Target, a TrmB N-terminal domain-containing transcription regulator from Natronococcus: MGRTGEGASPIENPFVAGSTAERLYELLDRTNGARTAAELAARADRDRGAVRETLESFAALGIVTERRGPPSTYERNDRRFPRSEDGAAVLARERSLEELEARMDVLVDRVWRYQRRYDAETPLGVDGRTVDITPAALADWETARAELQRCERARRLRLREMVSGVESEEQR

Starting design, a 65-residue minibinder: NDFWKILAGDLTIAELKVTLEEVQATYKEVDGSNGIYPEQDLTPLYVAIKVAKKKIAKLEREEAQ

The predicted pose of the binder on its target:
């Protein structure tokens, strides 16, 4: 029988602690190279234990690559989860607005269904005490959000380029 | 404040159009027409915009029948 207080941390879904998983995902989007849990926790201004647990969940889901060692390091799996900014520029060059908007429509439907099913705007807003959600569903929801963000940024990049191009042509 | 909760309810076309205008205005504000550091996630607002537009289109088709 454990004492209250020692092992009585609230049971939290690795993605429901709100700010920890969201901050780590956003931080990893902007971080180059492998980092330890301690380094990421310091940069995220979050509890080291919570960050390590979240990173282990991210590794199991393929969001990060873990390199075991003393200490273990974690690096964003850019192959499967392209960075928002880098991925957006690639998409803006490789896709038409029509293609981007079609993909975004699919992703919007998926995100909306998750929002309705789990009564939260984002995976980090899910109250794990009242809503049952698997780590796989959280990862799929986060993956859809990340891709939608990349597509939406790509769309904005193309729209800015169209405005700049039109202005240049009109002046010539 | 919570556009996804508002949109989950049963709204009239007029209410949906008001909500759409509000979420679009918020999107523009965050997008950095005014912001210096546009690092905020716009995805929830984009989803809300598209959901509102889809609901309006559906209801308008139903009224035209």
């Amino acid at each position: 029988m454990g004492r209250t207080g020692e092992g009585a941390s609230p049971i939290e879904n690795p993605f429901v602690a709100g700010s920890t998983a969201e901050r780590l995902y956003e931080l990893l989007d902007r971080t180059n190279g492998a980092r330890t849990a301690a380094e990421l926790a310091a940069r995220a201004d979050r509890d080291r234990g919570a960050v390590r647990e979240t990173l282990e969940s991210f590794a199991a889901l393929g969001i990060v690559t873990e390199r075991r060692g003393p200490p273990s390091t974690y690096e964003r799996n850019d192959r499967r989860f392209p960075r928002s900014e880098d991925g957006a520029a690639v998409l803006a060059r490789e896709r038409s607005l029509e293609e981007l908007e079609a993909r975004m429509d699919v992703l919007v439907d998926r995100v909306w269904r998750y929002q309705r099913r789990y009564d939260a705007e984002t995976p980090l807003g899910v109250d794990g005490r009242t809503v049952d959600i698997t780590p796989a569903a959280l990862a799929d929801w986060e993956t859809a959000r990340a891709e939608l963000q990349r597509c939406e940024r790509a769309r904005r990049l193309r729209l800015r380029e169209m405005v700049s191009g039109v202005e240049s042509e009109e002046q010539r | 404040n919570d556009f996804w909760k508002i949109l989950a309810g049963d709204l009239t076309i007029a209410e949906l159009k008001v909500t759409l205008e509000e979420v679009q205005a918020t999107y523009k504000e965050v997008d950095g027409s005014n912001g210096i550091y546009p690092e905020q996630d716009l995805t929830p607002l984009y989803v809300a915009i598209k959901v509102a537009k889809k609901k309006i289109a559906k209801l308008e088709r139903e009224e035209a029948q």

The site is mostly helical. The target's M104, V108, V111, W112 and L148 offer nonpolar surface, bordered by acidic D105 and D109, a loop from D119 to E121, and a charged stretch with R145, E152, R153 and R156. The binder lays its third helix across this surface, with further contacts from the first and second.

Every structure and effect described here comes from prediction, and no binding has been measured. Each step makes replacements in the binder, starting from the best design so far, and is judged against that design.

## Step 1: Positions 8, 31 and 54

In the model, does A8V+D31N+K54P tighten or loosen the complex? It loosens it greatly, and no reliable pose emerges.

The replacements remove the charges behind the binder's salt bridges from D31 to target R156 and from K54 to target D109. Proline also lacks the backbone NH that a helix needs, so it may disrupt helix 3. V8 enlarges an alanine that only grazes target W112 and R116. The starting design stays.

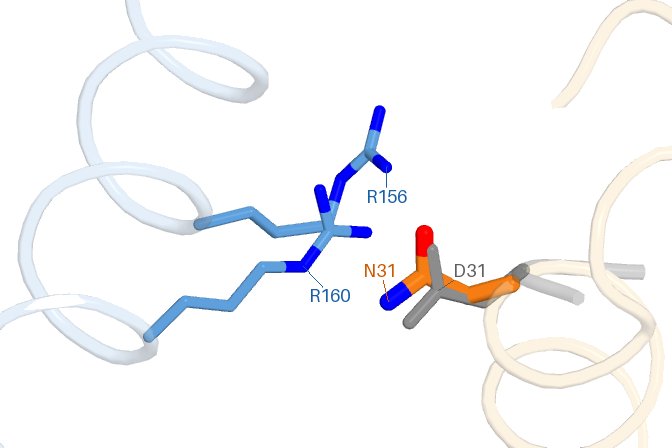
D31N near target R156 and R160, with the variant laid onto the earlier pose; in the close-ups, old side chains are gray, new ones orange and target residues blue. Here and below, any dashes link polar atoms that lie close in one sampled model; only those that persist from model to model count as bonds in the text.

## Step 2: Positions 4 and 31

Does W4K+D31Q weaken or strengthen the predicted association? It weakens it, and the pair is dropped.

The binder's W4, in helix 1, rests on target D119, A120 and E121. Lysine might seem suited to this acidic loop, yet it finds no lasting contact, and binder F3 moves onto the loop as the pose shifts. Q31 still touches target R156, without the salt bridge. The loop may value a broad ring more than an opposite charge.

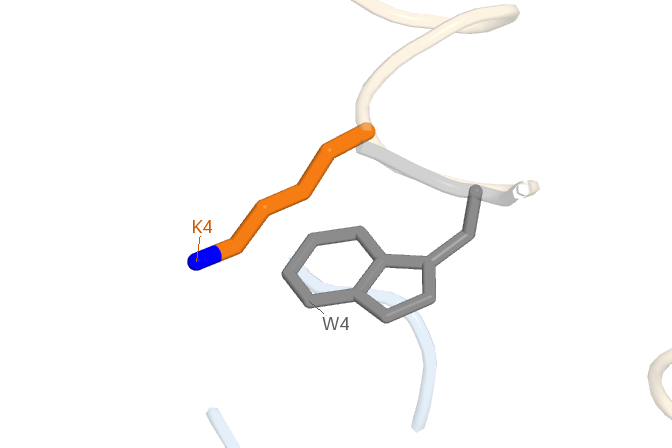
W4K, with the old binder laid onto the new pose and no target residue near enough to draw.

## Step 3: Positions 7 and 42

Does L7S+L42W make the modelled binder stickier? No, much less sticky, so neither replacement is kept.

Binder S7 brushes target W112, as the leucine does. In helix 3, L42 skims target E152 and R156, while W42 settles against E152 in a shifted pose. These contacts do not explain the loss. Exchanging leucines for a small polar residue and a bulky one may disturb the binder's own packing.

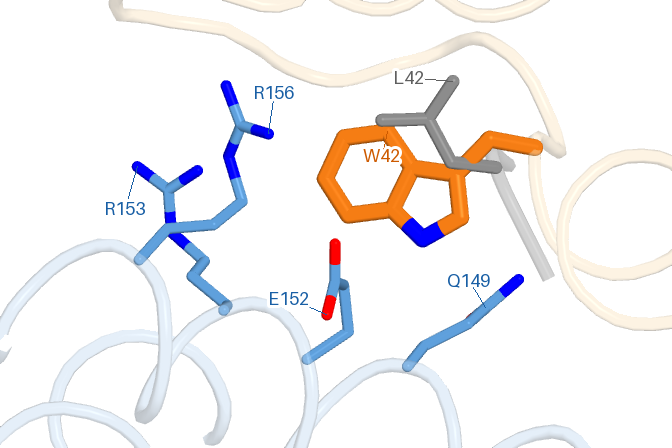
L42W with target Q149, E152, R153 and R156.

## Step 4: Positions 31, 42 and 50

Does D31E+L42V+K50L leave predicted binding unchanged? No, binding goes down, and the starting design stands.

Binder E31 preserves the salt bridge to target R156, while the shorter V42 loses its light touch on the target. Binder K50 uses its hydrocarbon stem against target V108 and its charged tip against D105; leucine can do only the first job. That is a plausible cost, even though binder K54 picks up D105 in the new pose.

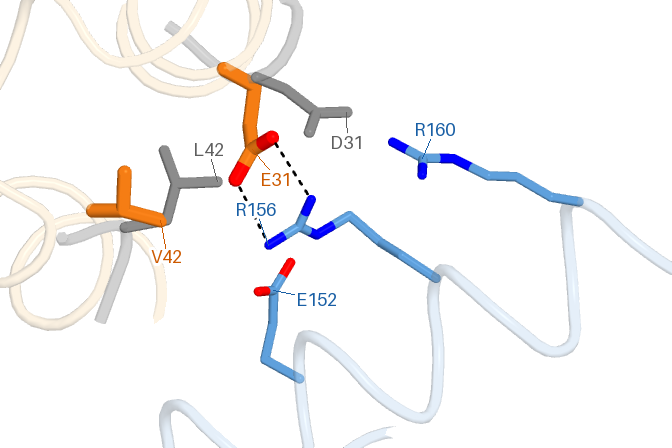
D31E+L42V with target E152, R156 and R160.

## Step 5: Positions 4, 8 and 54

After W4H+A8E+K54R, how well is the binder expected to bind? Less well than before, so the set is discarded.

The binder shifts, and R54 forms salt bridges with both target D105 and D109. In helix 1, however, the smaller ring of H4 only grazes target D119, and E8 holds no contact. The thinner cover on the target loop probably outweighs anything the arginine adds.

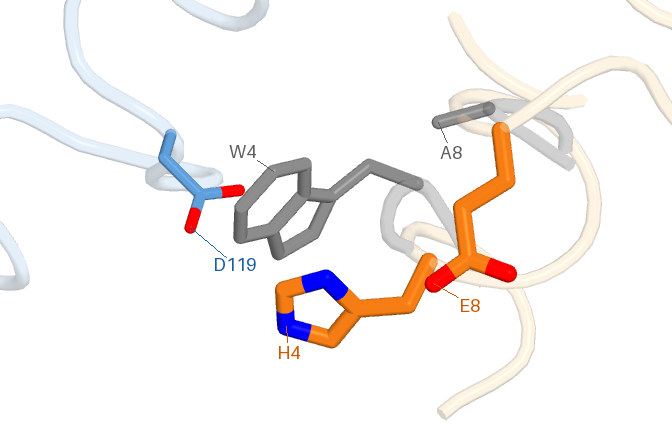
W4H+A8E near target D119, with the old binder laid onto the new pose.

## Step 6: Positions 4, 27 and 47

What happens to predicted binding when the binder carries W4K+Y27N+V47L? It deteriorates sharply, with no dependable placement on the target.

Along with W4, the binder gives up Y27 in helix 2, whose hydrogen bond to target E152 may be beyond the reach of asparagine. Leucine also changes the shape that V47 presents to target V108 and V111. The effects cannot be separated, and none of these replacements is kept.

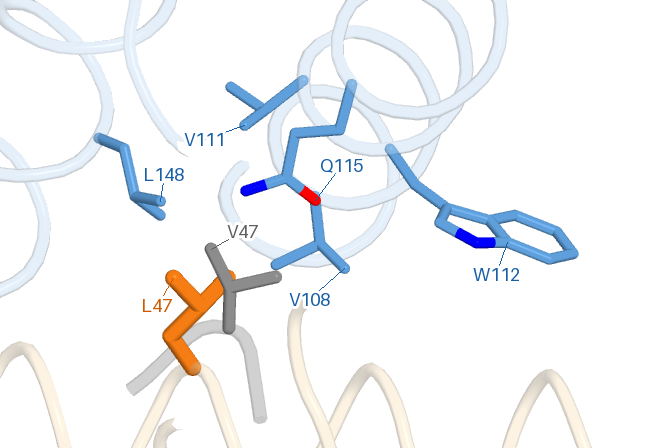
V47L with target V108, V111, W112, Q115 and L148.

## Step 7: Positions 7, 8 and 50

Does L7R+A8P+K50N tighten or loosen the computed complex? It loosens it severely, leaving the pose uncertain.

Binder L7 and A8 have only glancing contact with target W112, but a charge and a proline side by side could unsettle helix 1. N50 has neither the positive charge that lysine offers target D105 nor its long stem for V108. The starting design remains.

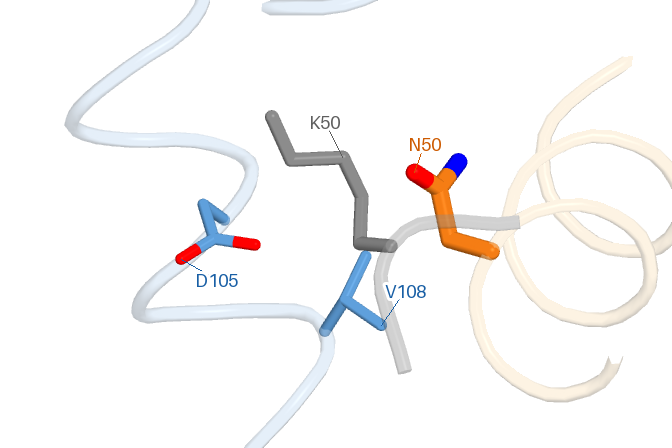
K50N with target D105 and V108.

## Step 8: Positions 27 and 41

Does Y27P+D41E weaken or strengthen the modelled association? It weakens it greatly, and the variant, which has no trustworthy pose, is set aside.

Binder E41 retains the charge with which D41 pairs with target R145. P27 is the likelier culprit, since it removes the hydroxyl that bonds to target E152 and puts a proline inside helix 2.

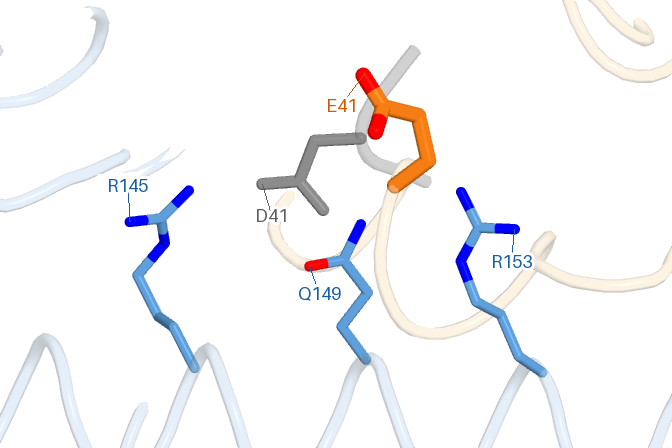
D41E near target R145, Q149 and R153, with the variant laid onto the earlier pose.

## Step 9: Positions 39, 41 and 42

Is E39L+D41P+L42N predicted to make the binder stickier? No, far less sticky, and its position on the target is unresolved.

All of these lie early in helix 3. The binder loses E39, which grazes target R30, and D41, the partner of target R145, while L42 turns polar. Stripping negative charge near the target's arginines and adding a proline could harm both attraction and fold. Nothing is carried forward.

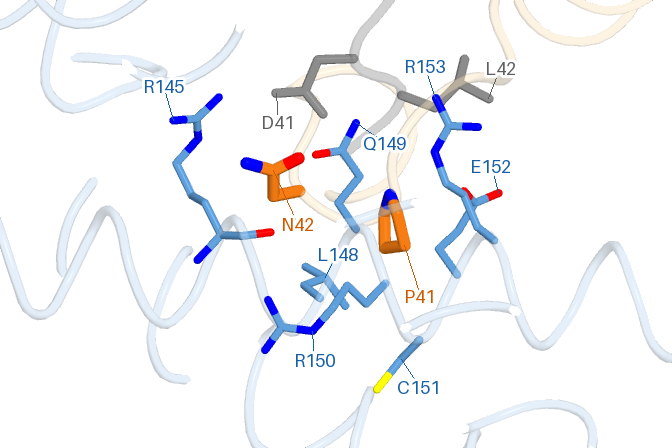
D41P+L42N near target R145 and L148 through R153, with the variant laid onto the earlier pose.

## Step 10: Positions 4, 8 and 31

Does W4H+A8P+D31E leave computed binding unchanged? No, it falls steeply, and the starting design holds.

Neither H4 nor P8 keeps a hold on the target. The binder moves: E31 pairs with target R155 instead of R156, and V47 leaves target V108. New contacts, from binder Q40 to target R156 and binder K54 to target W112, apparently cannot offset the loss of the tryptophan and a possibly distorted helix 1.

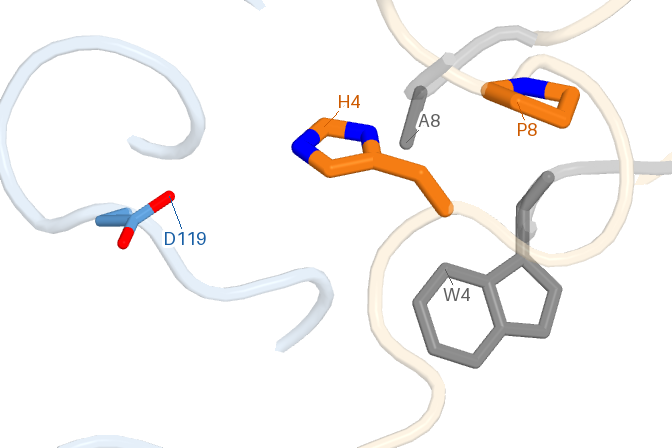
W4H+A8P near target D119, with the old binder laid onto the new pose.

## Step 11: Positions 31 and 41

After D31Y+D41Y, how well should the binder bind in the model? About as well as before, so the starting design is retained.

The binder's salt bridges from D31 to target R156 and from D41 to target R145 disappear. Y31 still lies against R156, and Y41 finds target F15. In the shifted pose, binder E39 pairs with target R153 and R156. This suggests that the arginines can accept an acid from more than one position.

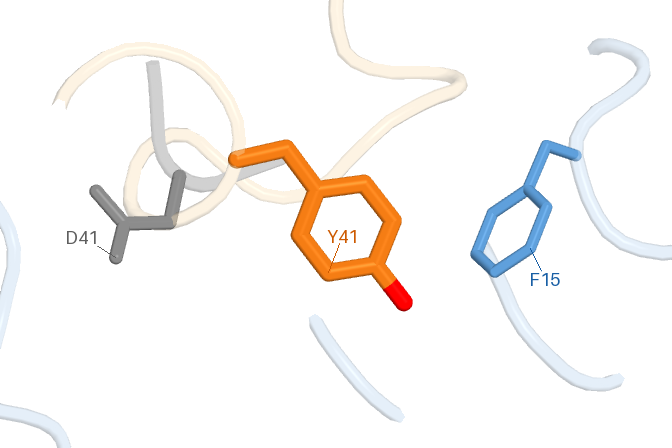
D41Y near target F15, with the old binder laid onto the new pose.

## Step 12: Positions 4 and 8

What does the model expect of binding when the binder carries W4H+A8K? It deteriorates, and the pair is not kept.

Binder K8 gains a salt bridge to target D119, and the rearranged pose brings binder F3 onto target E121, L7 onto Q115 and K54 onto W112. H4, though, has no stable contact. Every variant lacking W4 has fared worse, which points to the large ring, although it is never replaced alone.

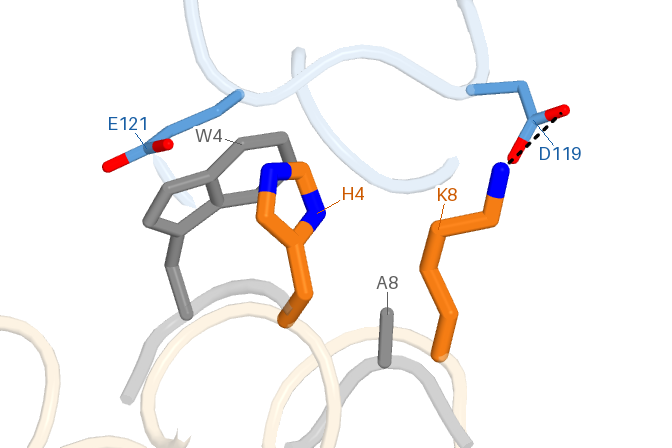
W4H+A8K near target D119 and E121, with the old binder laid onto the new pose.

## Step 13: Positions 38 and 39

In the model, does P38K+E39D tighten or loosen the complex? It tightens it, and this variant becomes the best design so far.

At the start of helix 3, binder P38 brushes target R153 and E39 brushes target R30. Neither K38 nor D39 makes a persistent contact, so direct interactions do not account for the gain. The pose shifts, perhaps because removing the proline lets this end of the helix settle differently.

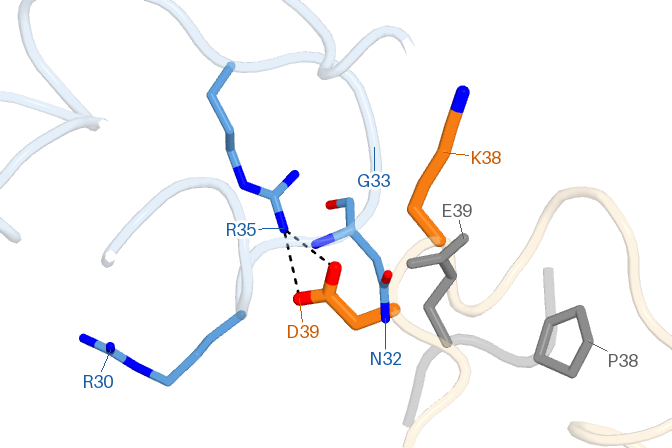
P38K+E39D with target R30, N32, G33 and R35.

## Step 14: Positions 44 and 47

Does P44M+V47M weaken or strengthen the predicted association? It strengthens it, and both replacements are carried forward.

In the best design so far, binder V47 rests only on target V108. The longer, flexible M47 also reaches V111, W112 and Q115. M44 lightly touches target Q115 and E121 and removes a proline from helix 3. As the binder shifts, D39 gains salt bridges to target R153 and R156, while D31 loses its bridge to R156. Any of these gains may contribute.

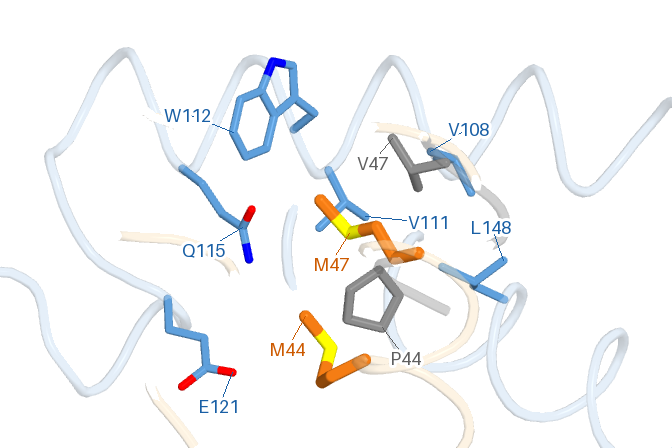
P44M+V47M with target V108, V111, W112, Q115, E121 and L148.

## Step 15: Positions 7, 22 and 50

Does L7Y+E22S+K50Y make the computed binder stickier? No, much less sticky, so the step 14 design stays.

Binder Y7 leans on target W112, and binder position 22 has no lasting contact either way. Y50 covers target D105, V108 and D109 and hydrogen-bonds to D109, but forfeits the salt bridge to D105. The binder also slips, with W4 leaving target D119, A8 leaving R116 and M47 leaving Q115. The added rings may gain local contact at the expense of the overall fit.

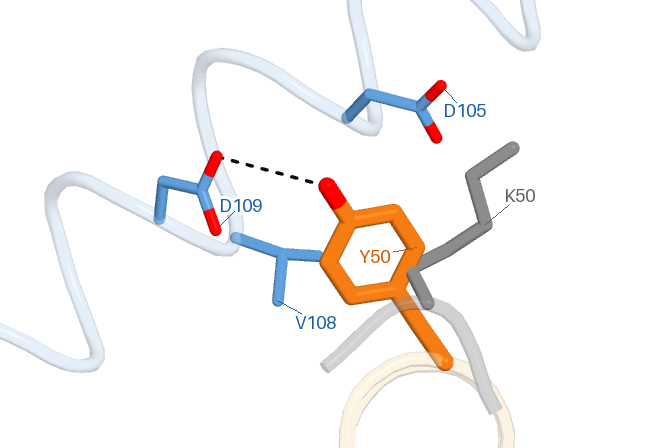
K50Y with target D105, V108 and D109.

## Step 16: Positions 29 and 37

Does E29Q+Y37R leave predicted binding unchanged? Yes, essentially unchanged, and the pair is not adopted.

Binder position 29, in helix 2, stays out of regular contact. In the loop before helix 3, Y37 skims target E26, whereas R37 forms salt bridges with target E22 and E26. Such pairs at an exposed edge may barely repay the cost of shedding water and fixing a flexible side chain.

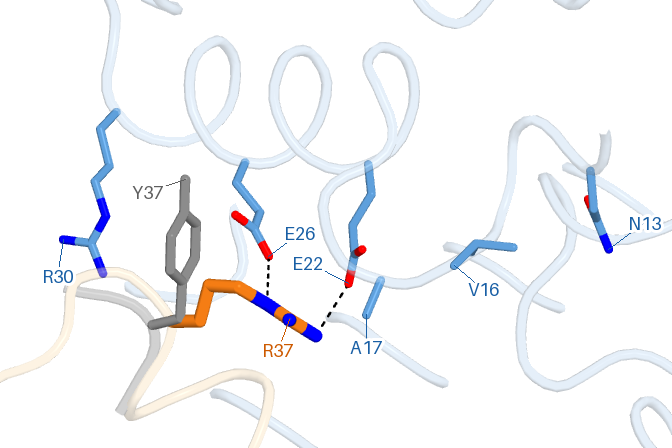
Y37R with target N13, V16, A17, E22, E26 and R30.

## Step 17: Positions 1, 37 and 54

After N1R+Y37Q+K54R, how well is the binder predicted to bind? About as well as before, so the step 14 design remains.

Binder R1 and Q37 make no sustained contact. In a shifted pose, R54 trades the lysine's salt bridge with target D109 for one with D105, plus a hydrogen bond to that residue's backbone. Either basic side chain seems able to serve this acidic patch.

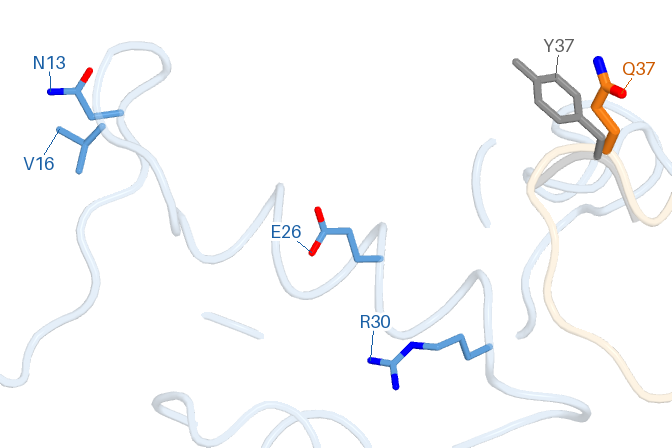
Y37Q with target N13, V16, E26 and R30.

## Step 18: Positions 37, 40 and 47

What happens to modelled binding when the binder carries Y37A+Q40E+M47V? It improves, and all of these replacements are kept.

Binder Q40 only grazes target E26, R145 and Q149, whereas E40 forms a salt bridge with R145. A37 gives up a marginal contact with target E26. Back at valine, position 47 holds target V108 and V111 but releases W112 and Q115, and the pose shifts. The new charge pair is a plausible source of the gain, and the extra reach of methionine appears dispensable.

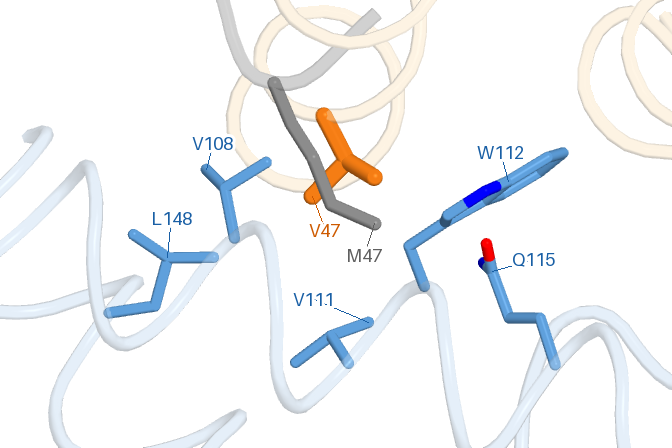
M47V with target V108, V111, W112, Q115 and L148.

## The resulting design

The best design overall carries Y37A+P38K+E39D+Q40E+P44M. It is predicted to bind far better than the starting design, and its interface is modelled with confidence.

Final sequence: NDFWKILAGDLTIAELKVTLEEVQATYKEVDGSNGIAKDEDLTMLYVAIKVAKKKIAKLEREEAQ

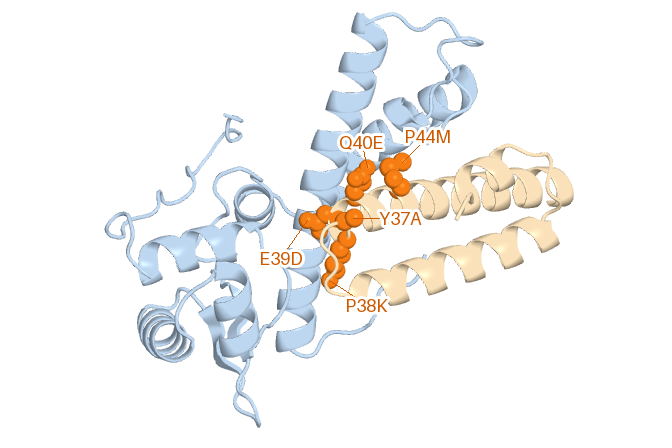
The whole final complex, with the target pale blue, the binder pale orange and the side chains that differ from the start as orange spheres.

## What this target wants from a binder

Since replacements always come in groups, lessons about single positions are inferences. The predictions favor a third helix with nonpolar side chains along its middle: binder T43 on target L148, Y46 on M104 and V108, V47 on V108 and V111, and V51 on W112. Both valine and methionine appear in improved designs at 47.

They also favor complementary charge at both ends of that helix. Acidic D39 and E40 meet target R153, R156 and R145, while long, basic K50 and K54 meet target D105 and D109. Aromatic residues support the flanks, with binder W4 on the D119 to E121 loop, which M44 also touches, and Y27 hydrogen-bonded to target E152 and R155.

The predictions argue against new prolines in the helices, smaller side chains at 4 or 27, and an uncharged residue at 50. Added contacts, such as the salt bridges from position 37, need not help, so each is best weighed against what the rest of the interface keeps.